Engineer: The target is an ATP-binding protein from a Paracoccaceae bacterium: MRWTIKIPRDTFLSNELNIKINNPDEGLVKLEHVVQDFADSHGWPVALNFKIKLILEEIILNALNYGHPGKETNVSLKLIDNGQDISMEIIDDGRPFDPLKEAPVPNTEALLEDRPIGGLGVHLVKTMVSEISYERTNDKNIMRISVDKSE

The starting design is a 67-residue minibinder: MDPIEYFEKEKKKDDPKENWEALREARRQLRAAEKNKDPEIRRKQFEKAKEFDEKVLEFIKELERKQ

This is the structural model for those sequences.
């Protein structure tokens, strides 16, 4: 039986990517590989591929590095290719941290001593996305991001 | 090496895989500097990271024009 011929491409319509990461080194390598394979199977242009990888690395690395001092932070990604846009939901179990509200430039010692290292990529992310939001619920941080596939 | 200068040099190779690796390395170096606790050094490094972000956005726009 030839499984790969005459099968409509809609039988490969898993337009949803799910991945769990708890280690910045191994996890980001896995993330890049999985996202690249997903991008290839959905025909993403090179520019879109760069944008998505960069957004995910900045957000996920920030969550992994900021989450729990001295304790493992678990991050999950759900990514959906909707045809006209890409939606991403990134959930972590770390301490409360809304990167959208952090100051881009530190202005006091007190802010620097207790502020998480990270968040520097938020400006870049905000410029590349059409929608971005933060929610804290059920002891989890939830980031929701949409990127238009056209331009 | 200056991360911005490094990325500008490497992006001329016009190879998506190498361009991505160069971008990641440059950003990794900038993120490492975030760990400095001196407020003025952190402010200067944050401003440099924003400068790099503008170069990345320019690069992405160029990629979009080539498509």
């Amino acid at each position: 039986m030839r499984w790969t011929i005459k099968i409509p491409r809609d039988t490969f319509l898993s337009n949803e990517l799910n991945i769990k990461i708890n280690n910045p080194d191994e996890g980001l390598v896995k993330l890049e590989h999985v996202v690249q394979d997903f991008a290839d199977s959905h025909g993403w242009p090179v520019a879109l591929n760069f944008k998505i990888k960069l957004i995910l690395e900045e957000i996920i690395l920030n969550a992994l590095n900021y989450g729990h001092p001295g304790k493992e932070t678990n991050v999950s990604l759900k990514l959906i290719d909707n045809g006209q846009d890409i939606s991403m939901e990134i959930i972590d179990d770390g301490r409360p941290f809304d990167p959208l509200k952090e100051a881009p430039v530190p202005n006091t010692e007190a802010l620097l001593e207790d502020r998480p290292i990270g968040g520097l990529g938020v400006h870049l992310v905000k410029t590349m996305v059409s929608e971005i939001s933060y929610e804290r619920t059920n002891d989890k941080n939830i980031m929701r991001i949409s990127v238009d596939k056209s331009e | 090496m200056d991360p911005i200068e490094y990325f500008e040099k490497e992006k001329k190779k016009d190879d998506p895989k190498e361009n991505w690796e160069a971008l990641r390395e440059a950003r990794r170096q900038l993120r490492a500097a975030e760990k400095n606790k001196d407020p003025e050094i952190r402010r200067k490094q944050f401003e440099k990271a924003k400068e790099f972000d503008e170069k990345v956005l320019e690069f992405i726009k160029e990629l979009e024009r080539k498509q």

How does it sit?

Analyst: Its second and third helices lie against the target. Binder Trp20, Phe59 and Leu63 gather around target Phe50, while binder Phe46, Asp53 and Leu57 follow a hydrophobic strip that includes target Leu120 and Leu124. Binder Arg24, Arg27 and Arg31 form salt bridges with target glutamates. All structures and outcomes here are computed predictions, plausible but untested by experiment.

Engineer: What does isoleucine 60 to phenylalanine do in the binder?

Analyst: The modelled interface is about as good as before. Ile60, in the third helix, touches target Lys51, and the ring adds Phe50, Leu54 and Met128. However, binder Pro16 and Asn19 lose their contacts, possibly cancelling the gain. The starting design remains the baseline.

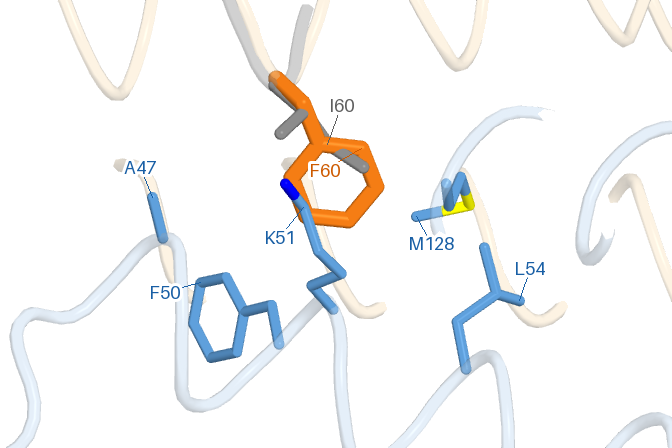
Isoleucine 60 to phenylalanine near target Phe50, Lys51, Leu54 and Met128, with the old side chain gray, the new one orange and target residues blue. The close-ups each come from a single predicted structure, whose polar contacts are dashed; a bond that most other predictions lack is treated as absent in the text.

Engineer: And glutamate 34 to glycine?

Analyst: The calculation is indifferent. This second-helix glutamate contacts target Leu120 and hydrogen-bonds to the backbone of Gly118, whereas glycine only grazes Ile117. Those interactions seem dispensable.

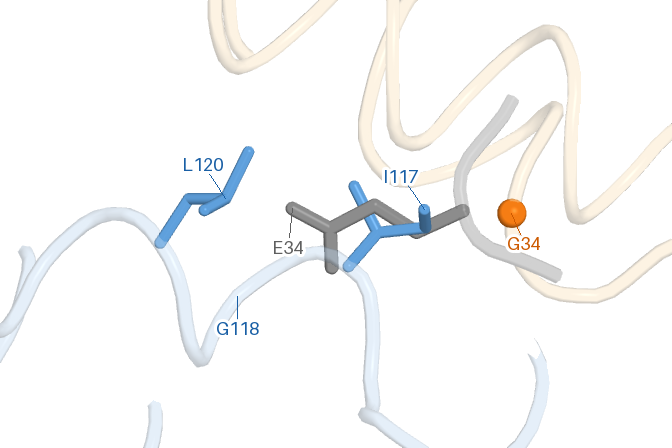
Glutamate 34 to glycine, with target Ile117, Gly118 and Leu120.

Engineer: What about lysine 37 to arginine?

Analyst: The outcome is essentially unchanged. The mutation keeps a positive charge in a loop where neither residue makes lasting contact with the target.

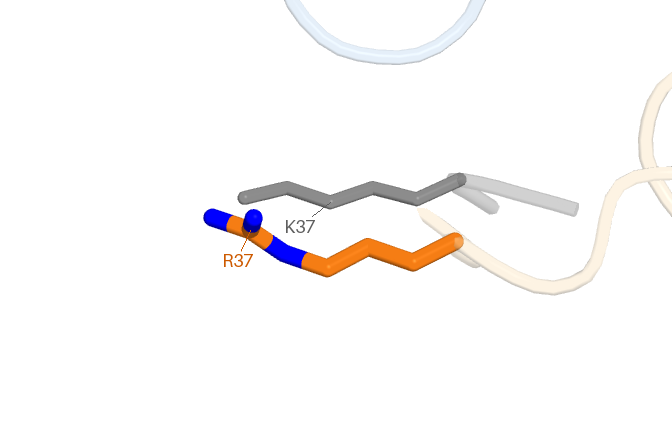
Lysine 37 to arginine, with no target residue near enough to draw.

Engineer: How does glutamate 64 to isoleucine fare?

Analyst: It comes out level. Late in the third helix, Glu64 rests against target Ala47 and pairs with Lys51. Isoleucine just brushes Ala47, so the salt bridge appears to contribute little.

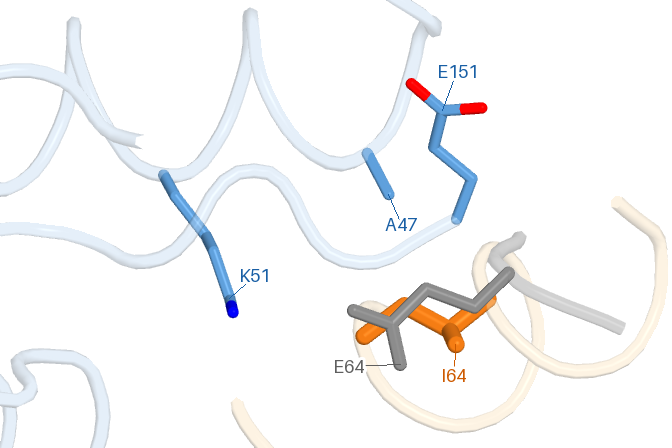
Glutamate 64 to isoleucine, with target Ala47 and Lys51.

Engineer: And glutamate 54 to alanine?

Analyst: The modelled interface holds steady. This third-helix glutamate scarcely reaches target His123, so alanine, which has no stable partner, gives up little.

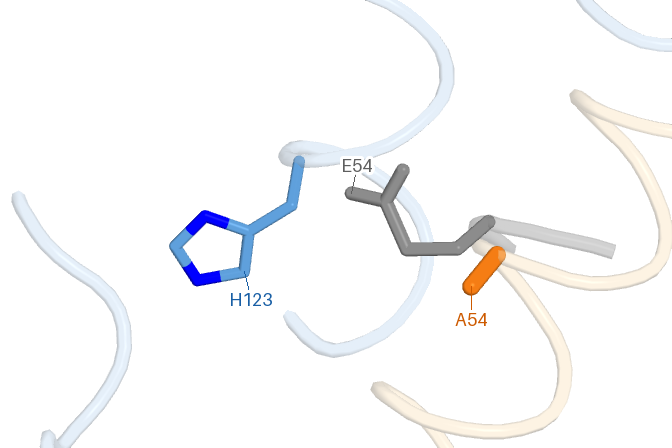
Glutamate 54 to alanine, with target His123.

Engineer: What about glutamate 54 to aspartate?

Analyst: The calculation has no preference. The shorter acid also falls away from target His123, suggesting that this position is peripheral with or without a charge.

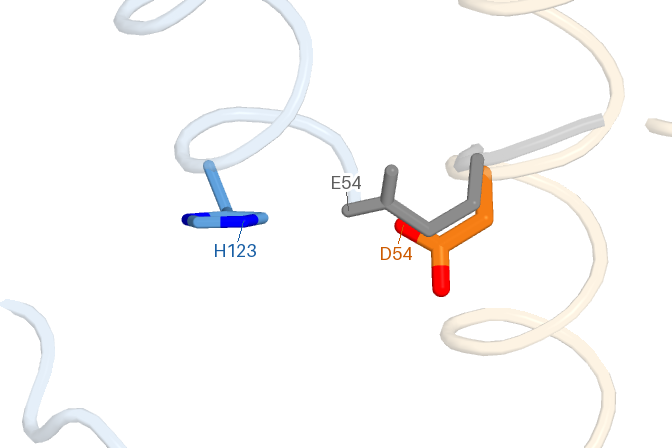
Glutamate 54 to aspartate, with target His123.

Engineer: What happens with isoleucine 60 to lysine?

Analyst: The modelled interface deteriorates sharply. Lysine leaves target Lys51 and only skims Thr127. The binder moves, bringing its Arg24 close to the like-charged target Lys53. A positive charge probably fits poorly in a hydrophobic spot bordered by Lys51.

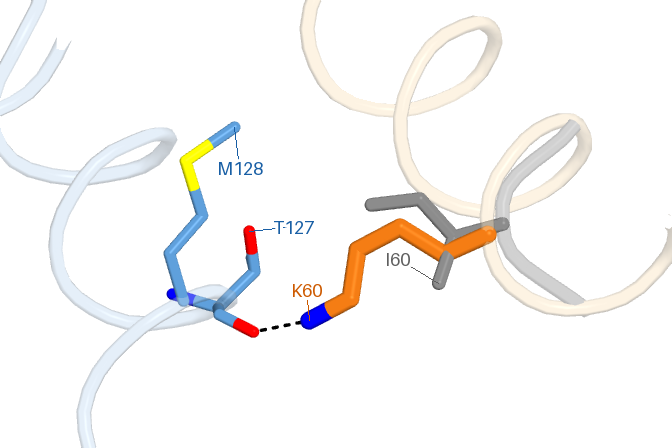
Isoleucine 60 to lysine, with target Thr127 and Met128 and the old binder overlaid on the new pose.

Engineer: And arginine 24 to phenylalanine?

Analyst: That mutation is disfavored by the calculation. Arg24, in the second helix, forms salt bridges with target Glu32 and Glu57. The ring lies against Phe50, Lys53, Leu54 and Glu57, and the binder repositions. Added hydrophobic contact apparently cannot replace the charge pairing.

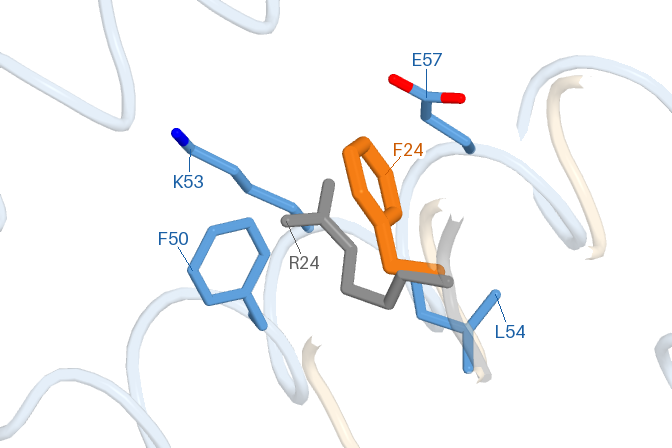
Arginine 24 to phenylalanine, with target Phe50, Lys53, Leu54 and Glu57 and the old binder overlaid on the new pose.

Engineer: What does glutamine 67 to glutamate do?

Analyst: It makes no appreciable difference. At the binder's tail, both residues touch target Pro45 and hydrogen-bond to the backbone of Val46 and Ala47. Both carry oxygens suited to the exposed amides at the start of a helix.

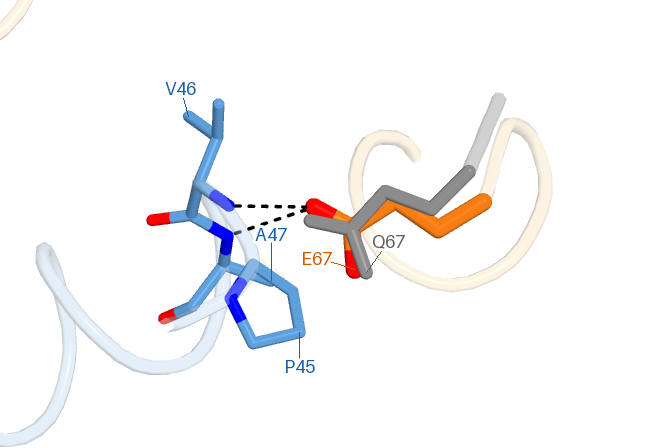
Glutamine 67 to glutamate, with target Pro45, Val46 and Ala47.

Engineer: How about leucine 63 to tyrosine?

Analyst: The modelled interface deteriorates. Tyrosine keeps this third-helix leucine's contacts with target Ala47 and Phe50 and adds Val46, but binder Asn19 loses Phe50. The larger, more polar side chain may fit this corner less well.

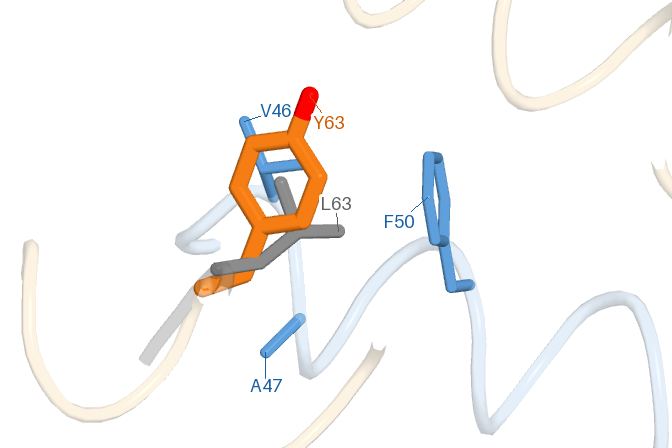
Leucine 63 to tyrosine, with target Val46, Ala47 and Phe50.

Engineer: And isoleucine 60 to tryptophan?

Analyst: The calculation disfavors it. Beyond target Lys51, tryptophan reaches Ala47, Phe50 and Met128, and hydrogen-bonds to the Ala47 backbone. Elsewhere, binder Asn19 loses target Phe50 and binder Glu34 loses target Leu120. Since phenylalanine is tolerated, the double ring may simply be too bulky.

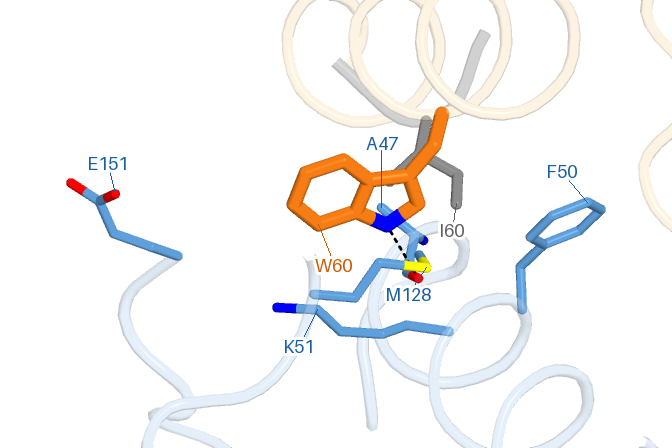
Isoleucine 60 to tryptophan, with target Ala47, Phe50, Lys51 and Met128.

Engineer: What about phenylalanine 46 to tyrosine?

Analyst: The result is a tie, leaving the starting design as the baseline. This third-helix ring trades target Leu120 for Pro104 and Pro106, while binder Ala49 picks up Leu120. Prolines make good partners for aromatic rings, so the exchange may be even.

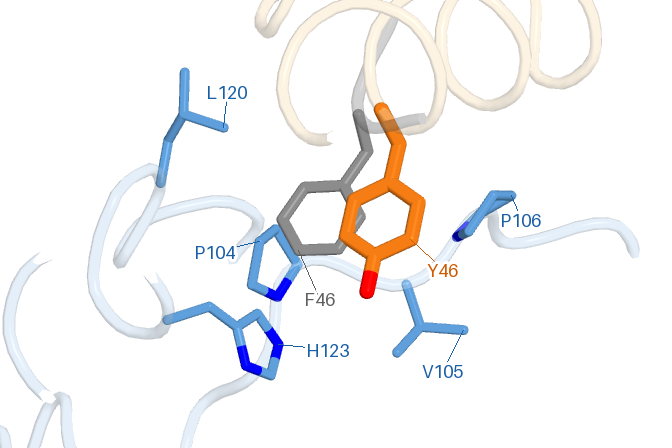
Phenylalanine 46 to tyrosine, with target Pro104, Pro106 and Leu120.

Engineer: What comes of aspartate 53 to asparagine?

Analyst: The modelled interface improves, and this becomes the baseline. In the middle of the third helix, both residues lie against target Leu124, where a neutral amide is probably easier to bury than a charge. Binder Pro39, Arg42 and Lys50 gain contacts with target Thr108, Asn107 and Leu120 respectively, though binder Glu34 and Leu57 each lose a partner.

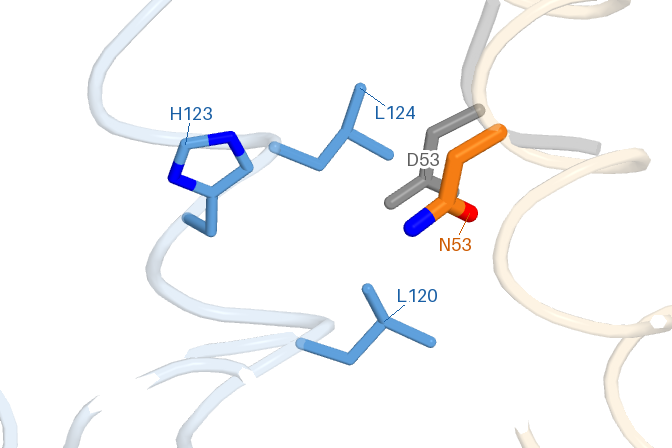
Aspartate 53 to asparagine, with target Leu120, His123 and Leu124.

Engineer: And leucine 63 to isoleucine?

Analyst: It is disfavored against the new baseline. Both residues touch target Val46, Ala47 and Phe50, so the local contacts don't explain why. Binder Leu23 loses Phe50, and isoleucine's branching near the backbone may suit this helix less well.

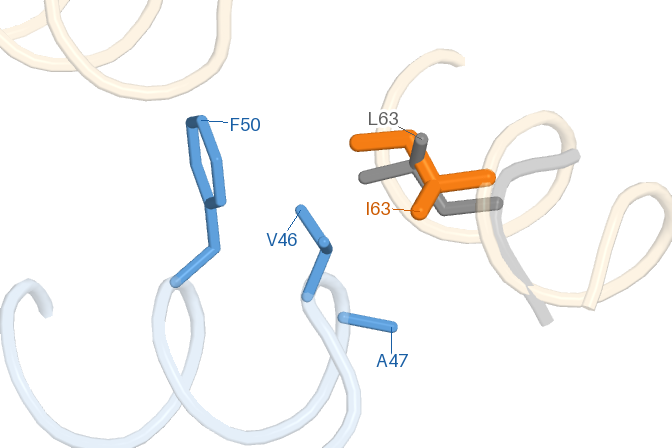
Leucine 63 to isoleucine, with target Val46, Ala47 and Phe50.

Engineer: How does glutamine 67 to leucine fare?

Analyst: Here the modelled interface deteriorates. Leucine still meets target Pro45, but the hydrogen bonds to Val46 and Ala47 disappear and the binder settles differently. Together with the glutamate trial, this suggests that the tail needs a polar side chain.

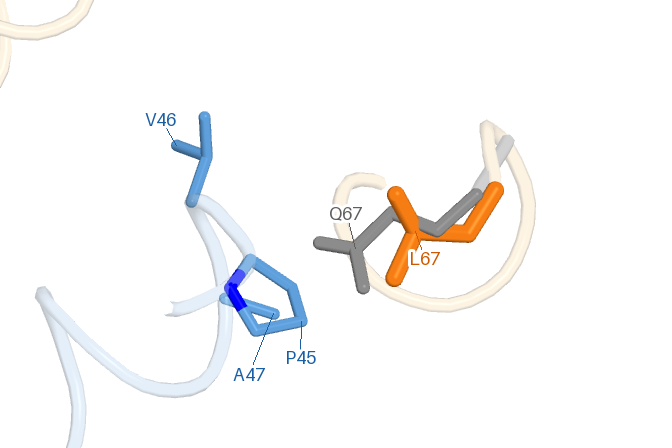
Glutamine 67 to leucine, with target Pro45, Val46 and Ala47.

Engineer: What about lysine 35 to arginine?

Analyst: The calculation finds little to choose between them. At the end of the second helix, arginine keeps the contact with target Ile117 and drops a hydrogen bond to Tyr66, at no evident cost. The baseline stays.

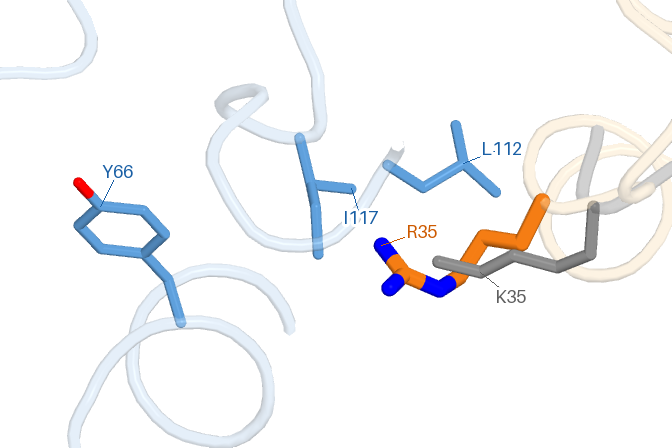
Lysine 35 to arginine, with target Tyr66, Leu112 and Ile117.

Engineer: And isoleucine 60 to phenylalanine, now with Asn53 present?

Analyst: This is favored by the calculation and is carried forward. The ring keeps target Lys51 and adds Phe50, a natural aromatic partner. The binder adjusts its position: its Leu23 moves from target Phe50 to Leu54, and its Glu34 regains target Leu120, while the contacts with target Asn107 and Thr108 disappear. The same mutation is neutral in the starting design, so its benefit appears to depend on Asn53, for reasons the contacts leave unclear.

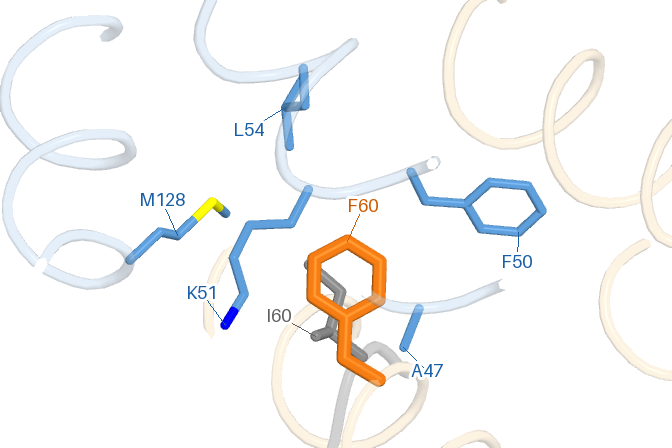
Isoleucine 60 to phenylalanine, with target Phe50, Lys51 and Leu54.

Engineer: Which design is best overall?

Analyst: The one combining aspartate 53 to asparagine with isoleucine 60 to phenylalanine. It is favored over the start, and its interface is predicted with confidence: MDPIEYFEKEKKKDDPKENWEALREARRQLRAAEKNKDPEIRRKQFEKAKEFNEKVLEFFKELERKQ

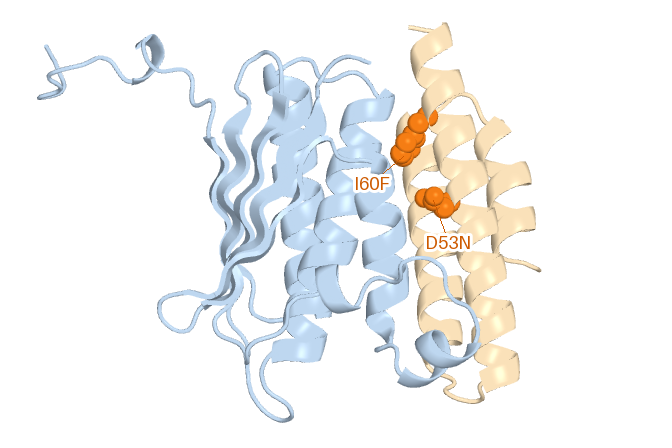
The final complex, with the target pale blue, the binder pale orange and the mutated side chains as orange spheres.

Engineer: So what does this target want from a binder?

Analyst: The predictions favor a largely hydrophobic cluster around target Phe50, built from binder Trp20, Phe59, Phe60 and Leu63. Fit seems to matter more than added contact: position 60 disfavors tryptophan and especially lysine, and position 63 prefers leucine to tyrosine or isoleucine. Along the other hydrophobic patch, they favor neutral asparagine at binder position 53 against target Leu124, and accept either phenylalanine or tyrosine at 46.

Binder Arg24 is best kept opposite target Glu57. Binder Arg27 and Arg31 pair with target Glu58, though no trial probes them. At binder position 67, the predictions favor a polar residue over leucine, even though its hydrogen bonds are absent from the final model. Binder positions 34, 35, 37, 54 and 64 tolerate the mutations tried. The things to avoid appear to be charge against the hydrophobic patches, excess bulk beside target Phe50, and trading binder Arg24's charge pairing for hydrophobic contact.